# Fitting a Nanobody to a Strand Edge and a Helical Face

An exposed β-strand offers backbone hydrogen bonds to any chain that can lie alongside it, whereas a helical surface of aromatic, aliphatic and charged groups must be matched side chain by side chain. The site considered here, on the BTB domain of human SANT and BTB domain regulator of class switch recombination, posed both problems at once to a 115-residue nanobody. All structures and binding effects described below were computed, not measured.

Target sequence: MVIHVCDEAKNLKEDFTCPRDLLISEMKYFAEYLSMDAQRWEEVDISVHCDVHIFNWLIKYIKRNTKENKDCEMPTLEPGNVISILISSEFLKMDSLVEQCIQYCHKNM

Starting nanobody: QLQLVESGGGLVQAGGSMRLSCAASRNIIDLIMGWHRQAPGKQRELVAKIDQIAEAYADSVKGRFTISRDNTKNTVYLQMNSLKVEDTAVYYCAALDKSNGRLYWGQGTQVTVSS

Predicted starting complex, target first:
């Protein structure tokens, strides 16, 4: 499915493609948001207001479990991104990632 | 308990515009608010929905309909432009309470688009 990401603060827009089942399994926000409706997801246009670079990071992160590859580097928590990732992962209900962000902050701050 | 009251429906000519309102009986900031519609002989279908970070539209209404909300008035709106006869339906306001998974419905408002 296609997710339109709009970052008004940076005036950026980007589309992301992700398998529906992966999105639902890794981001409980989408499990709740998408499971409410009886209709087919190919017939629904969804826009999300989020930092485009942070959302790109999150998409790479959730695809780690479906990687056919060693060529795709695992995205990493860094001092420059961890707070933004924590905020977005809380909104998207990515419980494991939220815990990882908290532990990172505790260890490195 | 959450009560939802739709208003703004009626008769409109094809190509025209109409705005629906849905007033909620409590604060809507943490709810997923939306509009569904049911034409005669068809199943109820999503039209649009909105929460704090996302909005979604059925492909059939994308670019013509706009969902918005006013948290200070506990109200969600559906602006419908370039209306078609195929848009004729009963429009229902819906709310999902994310804390308990409960889905609430209004009683519906009729929208009739004449050619």
């Amino acid at each position: 499915m296609v997710i339109h990401v709009c970052d008004e603060a940076k005036n950026l827009k980007e589309d992301f493609t992700c398998p529906r089942d992966l999105l639902i399994s890794e981001m409980k926000y989408f499990a709740e948001y998408l499971s409410m409706d009886a209709q087919r997801w190919e017939e629904v246009d969804i826009s999300v207001h989020c930092d485009v670079h942070i959302f790109n990071w999150l998409i790479k992160y959730i695809k780690r479990n479906t990687k056919e590859n060693k060529d795709c580097e695992m995205p990493t928590l860094e001092p420059g991104n961890v707070i933004s990732i924590l905020i977005s992962s809380e909104f998207l209900k990515m419980d494991s990632l939220v815990e990882q962000c908290i532990q990172y902050c505790h260890k490195n701050m | 308990q959450l009560q939802l009251v739709e208003s703004g429906g009626g008769l409109v000519q094809a190509g025209g515009s109409m705005r629906l309102s849905c007033a909620a009986s409590r604060n809507i900031i943490d709810l997923i608010m939306g509009w569904h519609r049911q034409a005669p002989g068809k199943q109820r279908e999503l039209v649009a929905k909105i929460d704090q970070i996302a909005e979604a539209y059925a492909d059939s209404v994308k670019g013509r309909f706009t969902i918005s909300r006013d948290n200070t008035k506990n109200t969600v709106y559906l602006q419908m432009n370039s209306l078609k006869v195929e848009d004729t339906a009963v429009y229902y306001c819906a709310a999902l309470d994310k804390s308990n998974g409960r889905l609430y419905w209004g009683q519906g408002t009729q929208v009739t688009v004449s050619s």

Residues are numbered sequentially along each chain, not by an antibody convention. In the starting model, binder residues Ile53, Glu55, Tyr57 and Asp59, in and just after CDR2, paired their backbones with target His49, Ser47, Asp45 and Glu43, respectively. Nearby binder side chains met the target's helical residues Tyr29, Tyr33, Met36 and Phe91. Each mutant was made from, and compared with, the best design so far, called the parent.

## 1. Tyr57His

When Tyr57His was modeled, the stability of the complex was essentially unaffected, and the parent was kept. Histidine made the same backbone hydrogen bond to target Asp45 as tyrosine had. A bond between main chains need not depend on the ring attached, which probably explains the tolerance.

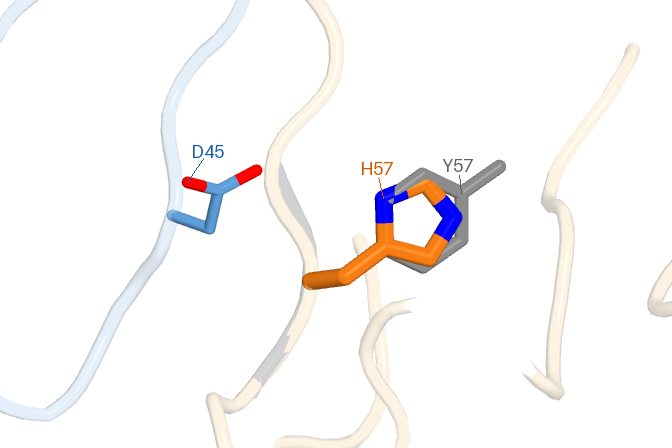
Tyr57His beside target Asp45, with the old side chain in gray, the new one in orange and the target in blue. Dashes in these pictures mark polar contacts in a single prediction; only those that persist from model to model count as bonds in the text.

## 2. Asp51Leu

Asp51Leu rendered the nanobody a far weaker predicted binder. The parent's aspartate, in CDR2, hydrogen-bonded to target Tyr29 and lay against both Tyr29 and Tyr33. A leucine side chain cannot accept a bond from a tyrosine hydroxyl, a plausible cause of the loss, but the mutant could not be placed reliably enough to check.

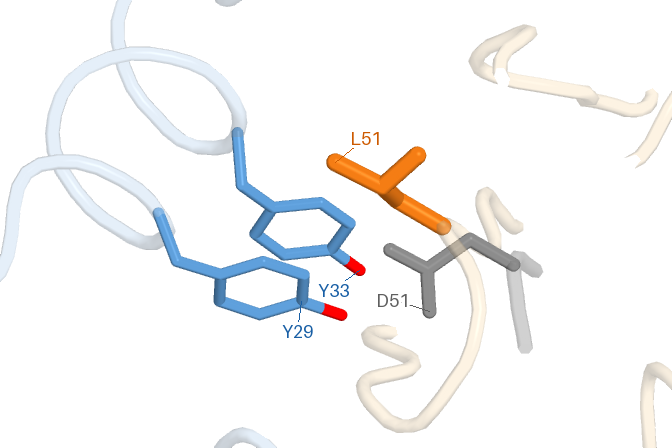
Asp51Leu with target Tyr29 and Tyr33.

## 3. Asp51Pro + Leu103Thr

The model suggested that Asp51Pro + Leu103Thr greatly hindered recognition of the target. Proline removed the carboxylate that had bonded to target Tyr29, while threonine shortened a CDR3 side chain that had rested on target Met36. No trustworthy binding geometry emerged, and the two effects could not be separated.

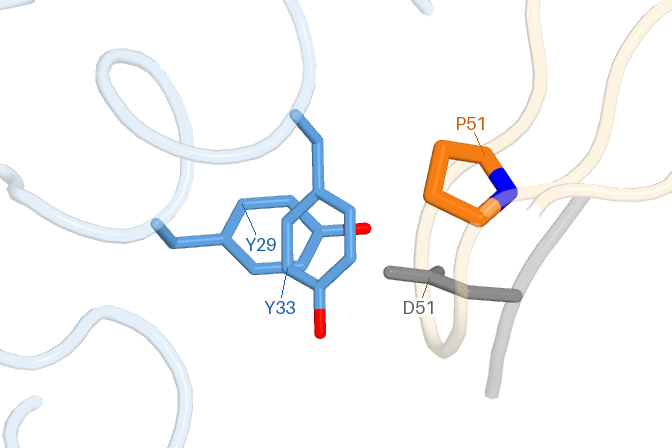
Asp51Pro with target Tyr29 and Tyr33.

## 4. Asp51Val + Ala58Thr

With Asp51Val + Ala58Thr, predicted affinity worsened sharply. Binder Ala58 had only grazed target Glu43, so losing the aspartate between the target's two tyrosines was the likelier cause. This remained an inference, because the mutations came together and the mutant's position on the target was uncertain.

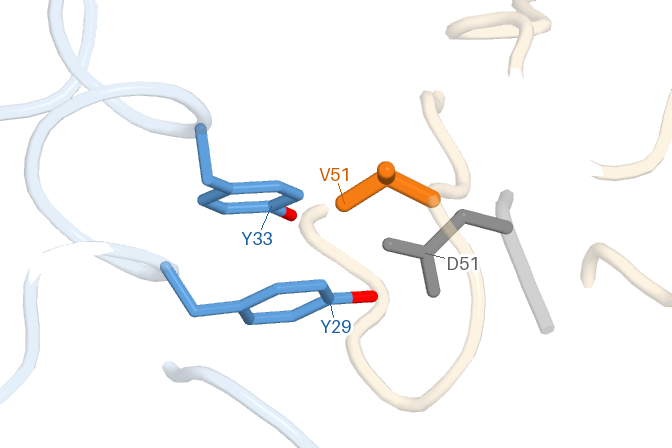
Asp51Val with target Tyr29 and Tyr33.

## 5. Ala56Tyr

Ala56Tyr sent computed binding far below that of the parent. The alanine methyl group, on the paired strand of CDR2, had nestled against target Tyr33 and Ile46. There was probably no room for an aromatic ring, although the mutant gave no dependable complex in which to see a clash.

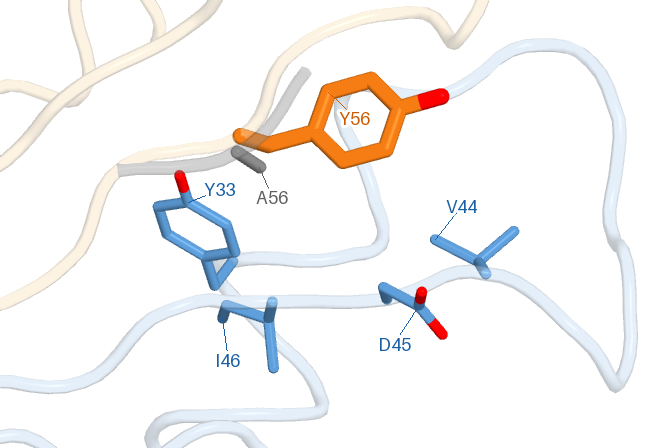
Ala56Tyr with target Tyr33, Val44, Asp45 and Ile46.

## 6. Asp51Leu + Ala54Val

When Asp51Leu + Ala54Val was modeled, the complex was destabilized. Leu51 still touched both target tyrosines but bonded to Tyr29 through its backbone. Val54 kept alanine's contacts with target Tyr33 and Val48 and added Tyr29, Phe30 and Ile46. The nanobody shifted: its Lys98 formed a salt bridge with target Glu32, its Leu46 left target Asp37 and Val44, and its Ile53 left target Tyr29.

The loss was smaller than with Asp51Leu alone, so the valine's added packing may have offered partial compensation.

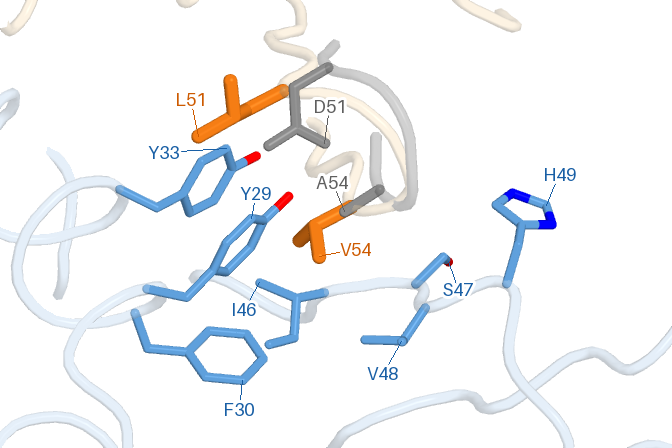
Asp51Leu + Ala54Val with target Tyr29, Phe30, Tyr33 and the strand from Ile46 to His49.

## 7. Ile53Met + Ala54Leu

Ile53Met + Ala54Leu made the nanobody much less potent in predicted binding. Met53 kept isoleucine's contact with target Phe91 and backbone bond to His49, but exchanged Tyr29 for Val48, Cys50 and Leu92. Leu54 newly reached target Tyr29 and Phe30, while binder Asp51 lost its packing against target Tyr33. The extra hydrophobic bulk may have disturbed the fit around the tyrosines, though neither mutation was tested alone.

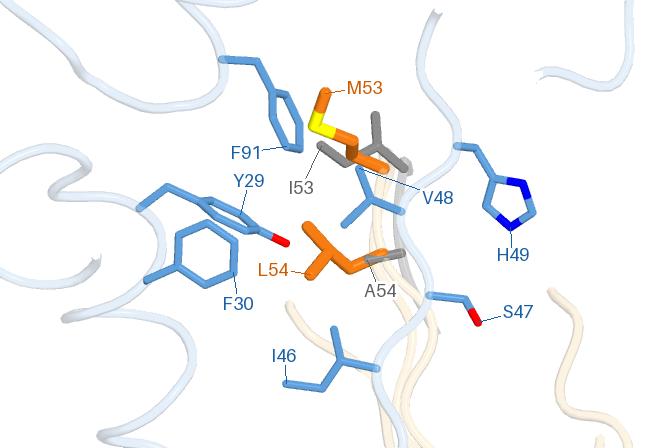
Ile53Met + Ala54Leu with target Tyr29, Phe30, Val48, His49 and Phe91.

## 8. Glu55Tyr

The model indicated that Glu55Tyr hindered recognition. Tyrosine preserved the backbone bond and packing with target Ser47, but lost the hydrogen bond and packing that glutamate had made with target His49. A flexible carboxylate appeared to suit that imidazole better than a rigid phenol did.

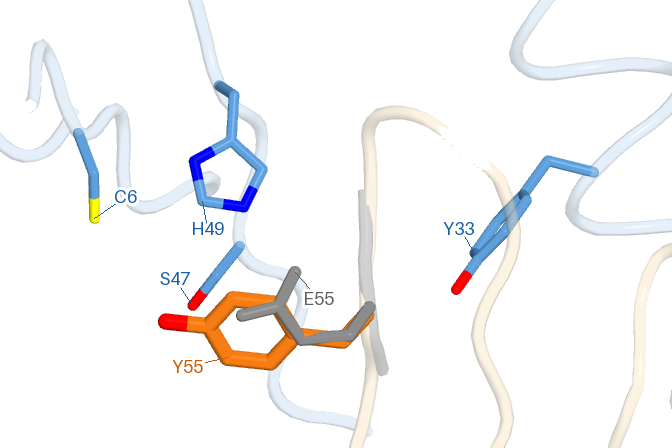
Glu55Tyr with target Cys6, Tyr33, Ser47 and His49.

## 9. Lys49Leu

With Lys49Leu, predicted affinity improved, and this mutant became the parent. The lysine, at the start of CDR2, had hydrogen-bonded to target Tyr33 and formed a salt bridge with Asp37. Leucine gave up those bonds, stayed against Tyr33 and added target Met36. Elsewhere, binder His36 bonded to the backbone of target Met36, the backbone of binder Ala54 bonded to target Tyr33, and binder Ile32 met target Glu32. Binder Glu55 lost its packing with target Ser47.

A charged group must shed water to enter an interface, and the salt bridge may not have repaid that cost.

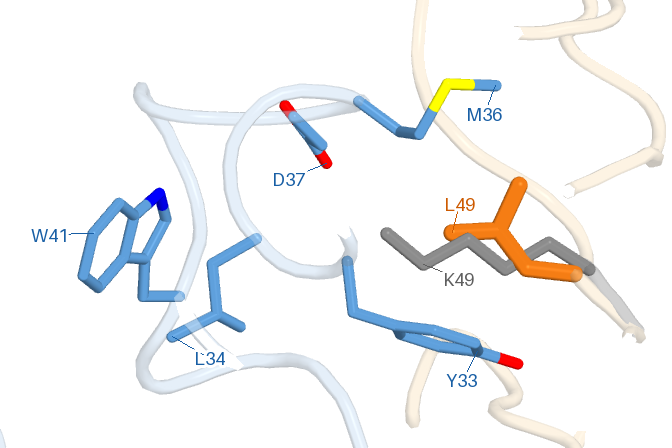
Lys49Leu with target Tyr33, Leu34, Met36, Asp37 and Trp41.

## 10. Ile53Tyr

Ile53Tyr raised computed binding above that of the parent and was carried forward with Leu49. Tyrosine retained the backbone bond to target His49 and the contacts with Tyr29 and Phe91. It no longer touched target Val48, and binder Gln52 drew away from Phe91. These contacts alone did not explain the gain, although a ring may fit two aromatic neighbors better than a branched chain does.

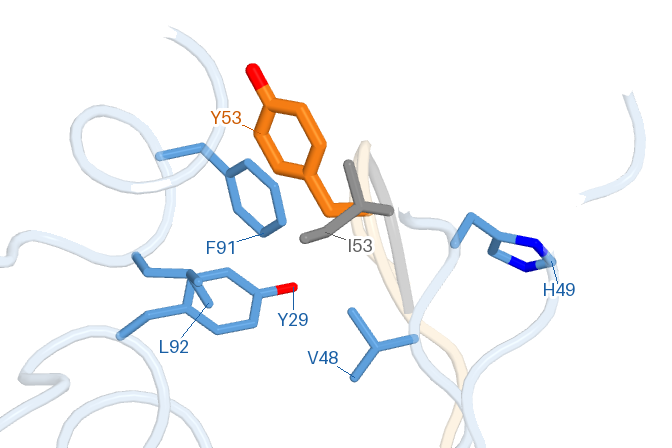
Ile53Tyr with target Tyr29, Val48, His49, Phe91 and Leu92.

## 11. Asp51Ser + Ala58Phe

When Asp51Ser + Ala58Phe was modeled, the complex was strongly destabilized. In this parent, Asp51 hydrogen-bonded to and lay against both target Tyr29 and Tyr33. Serine engaged only Tyr29, and binder Tyr53 lost contact with that ring. Phe58 settled against target Glu43, which alanine had scarcely reached. Keeping a hydrogen bond to Tyr29 thus seemed insufficient, though the phenylalanine may have shared the blame.

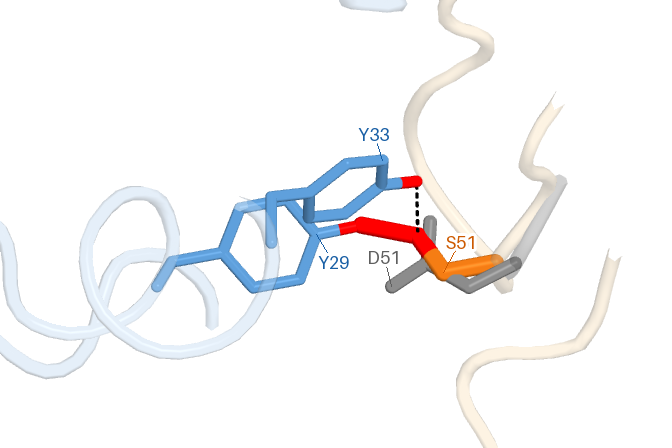
Asp51Ser with target Tyr29 and Tyr33.

## 12. Asp51Leu

Asp51Leu, now alongside Leu49 and Tyr53, again rendered the nanobody a far weaker predicted binder. The aspartate's side-chain bonds to target Tyr29 and Tyr33 were no longer possible, and no reliable bound arrangement was found. The gains at neighboring positions had evidently not made the carboxylate dispensable.

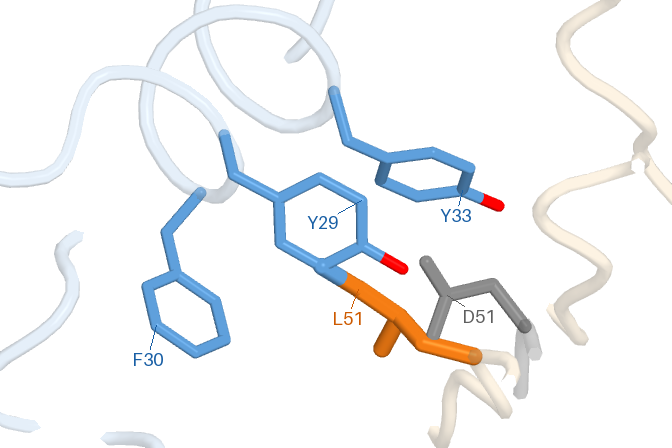
Asp51Leu with target Tyr29, Phe30 and Tyr33.

## 13. Leu49Ser + Ala54Thr

The model suggested that Leu49Ser + Ala54Thr enhanced recognition, and both mutations joined Tyr53 in the new parent. Ser49 gave up leucine's contacts with target Met36 and Trp41 but hydrogen-bonded to Tyr33 through both side chain and backbone. The backbone of binder Ile50 also bonded to that tyrosine. Thr54 stayed against target Tyr33 and Val48, trading alanine's packing on Tyr29 and backbone bond to Tyr33 for a hydrogen bond to Tyr29.

The binder lost its Glu45 salt bridge to target Arg40, along with the Ile32 and His36 interactions gained in mutant 9. Pairing small hydroxyl side chains with the tyrosines plausibly outweighed these losses, but the credit belonged to the two mutations jointly.

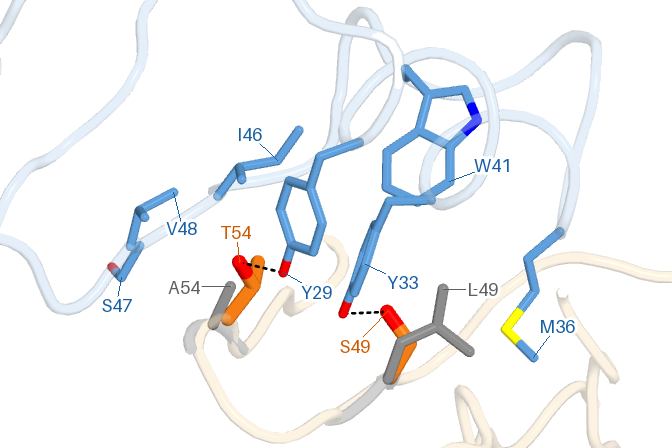
Leu49Ser + Ala54Thr with target Tyr29, Tyr33, Met36, Trp41 and Val48.

## 14. Ser49Arg + Tyr53Ile

With Ser49Arg + Tyr53Ile, predicted affinity fell steeply. Arginine's side chain bonded to the backbone of target Tyr33, as the original lysine had, and Ile53 regained target Val48. Binder Thr54 and Ala56 made new contacts with Tyr33, but binder Ile32 parted from target Met36 and binder Leu46 from target Asp37. Restoring a long cation and removing the aromatic ring ran counter to mutants 9 and 10, so both probably contributed.

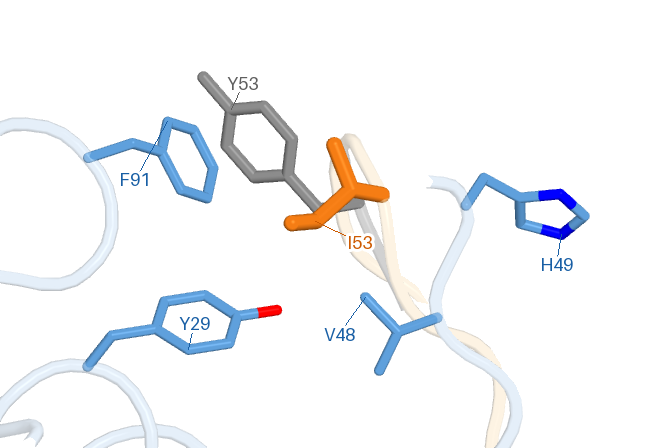
Tyr53Ile with target Tyr29, Val48, His49 and Phe91.

## 15. Tyr57His + Leu103Phe

Tyr57His + Leu103Phe left computed binding about level with the parent, which was retained. His57 again preserved the backbone bond to target Asp45. In CDR3, Phe103 lay against target Ser35 and Met36, where leucine had only brushed Met36, and binder Leu96 also closed on that methionine. The additional packing brought no evident benefit.

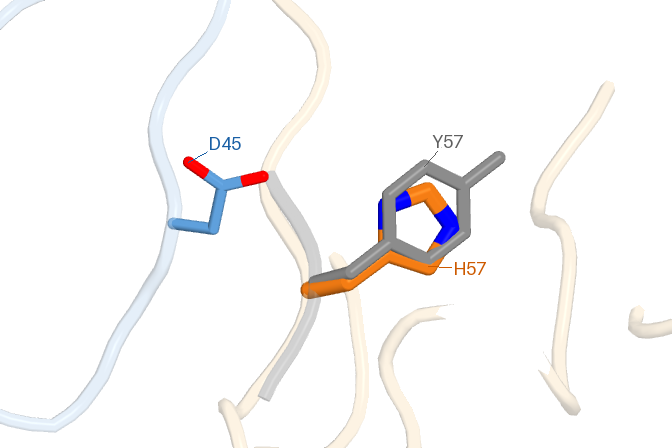
Tyr57His with target Asp45.

## 16. Gly34His + Leu96Gly

When Gly34His + Leu96Gly was modeled, the complex became less stable. His34, in CDR1, pressed against target Met36, as did binder Lys98, while Gly96 removed a CDR3 side chain that had skimmed target Glu32, Ser35 and Met36. Binder Leu46 lost its backbone bond to target Asp37, and target Tyr33 lost both packing from binder Ser49 and its bond to binder Ile50. One or both mutations may therefore have acted indirectly, by unsettling CDR2.

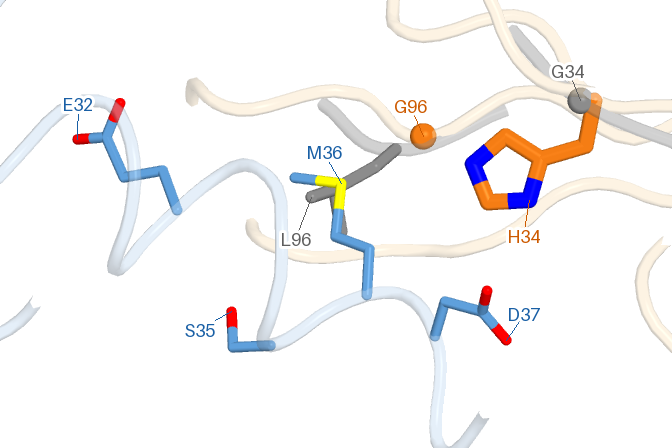
Gly34His + Leu96Gly with target Glu32, Ser35, Met36 and Asp37.

## 17. Asp51Arg + Leu103Asn

Asp51Arg + Leu103Asn made predicted binding far weaker, and the mutant could not be positioned with confidence. Binder Leu103 had made little contact with target Met36, so suspicion fell mainly on position 51, where a long cation replaced the short anion beside target Tyr29 and Tyr33. A contribution from the asparagine could not be excluded.

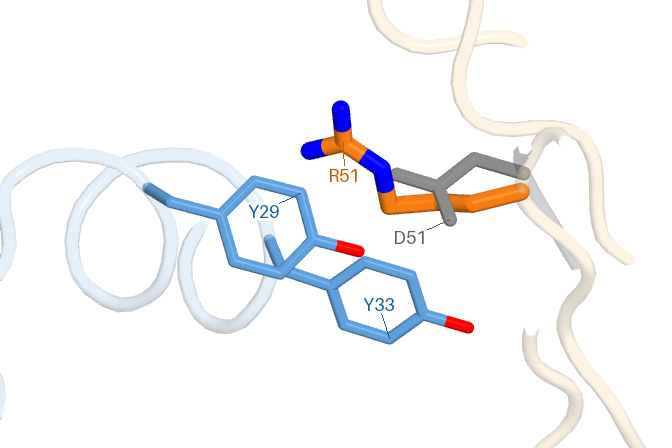
Asp51Arg, superimposed on the parent's pose, with target Tyr29 and Tyr33.

## 18. Thr54Ile

The model indicated that Thr54Ile severely hindered recognition. Isoleucine kept the contacts with target Tyr33 and Val48 and added packing on Tyr29 and Phe30, but lost threonine's hydrogen bond to Tyr29. Binder Asp51 ceased to pack on that ring, while binder Leu96 gained target Met36. As with leucine in mutant 7, a large side chain at position 54 seemed to gain contacts at the expense of Asp51.

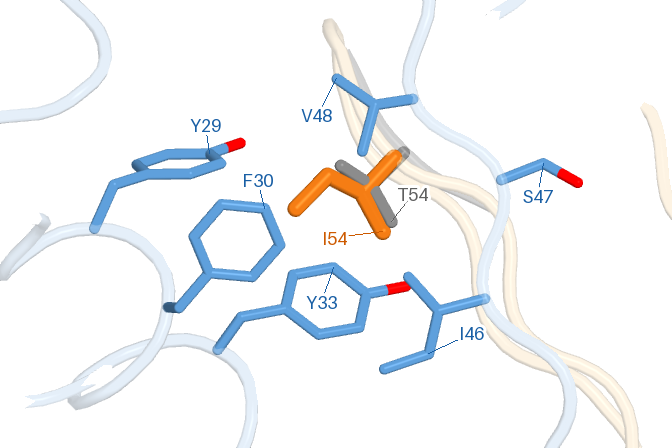
Thr54Ile with target Tyr29, Phe30, Tyr33 and the strand from Ile46 to Val48.

## What the target asks of a binder

The best design was mutant 13, which differed from the start by Lys49Ser + Ile53Tyr + Ala54Thr. It was predicted to bind far better than the starting nanobody, and its interface was modeled with confidence.

Final nanobody: QLQLVESGGGLVQAGGSMRLSCAASRNIIDLIMGWHRQAPGKQRELVASIDQYTEAYADSVKGRFTISRDNTKNTVYLQMNSLKVEDTAVYYCAALDKSNGRLYWGQGTQVTVSS

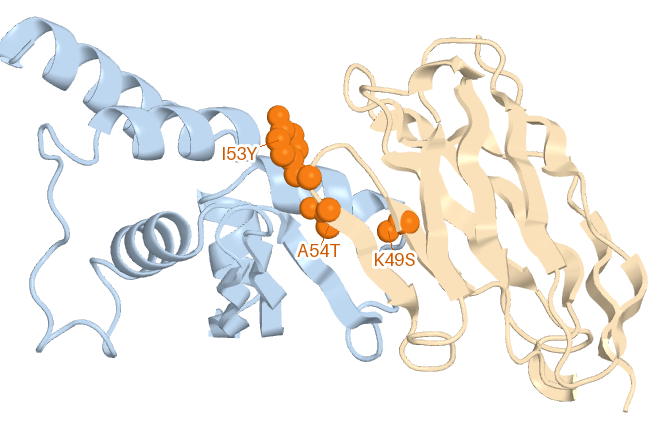
The whole final complex, with the target in pale blue, the binder in pale orange and the side chains that differ from the start as orange spheres.

The predictions favored a binder that paired its backbone with the target strand through positions 53, 55, 57 and 59, and that met target Tyr29 and Tyr33 with compact polar side chains. Asp51 was the clearest preference, since every mutant that replaced it fared worse. Ser49 and Thr54 were favored as a pair, tyrosine was preferred to isoleucine at 53 beside target Tyr29 and Phe91, and glutamate to tyrosine at 55 beside target His49. Position 56 did better with a small alanine, whereas 57 accepted either tyrosine or histidine. Binder Ile32, Leu46 and Lys62 supplied surrounding contacts but were never varied.

The predictions disfavored a long cation at 49, an aromatic ring at 56, and side chains as large as leucine or isoleucine at 54. Extra packing on target Met36 from CDR1 or CDR3 brought no gain in the combinations tried. At this site, modeled binding appeared to depend less on adding hydrophobic contact than on preserving the close, hydrogen-bonded fit around the target's two tyrosines.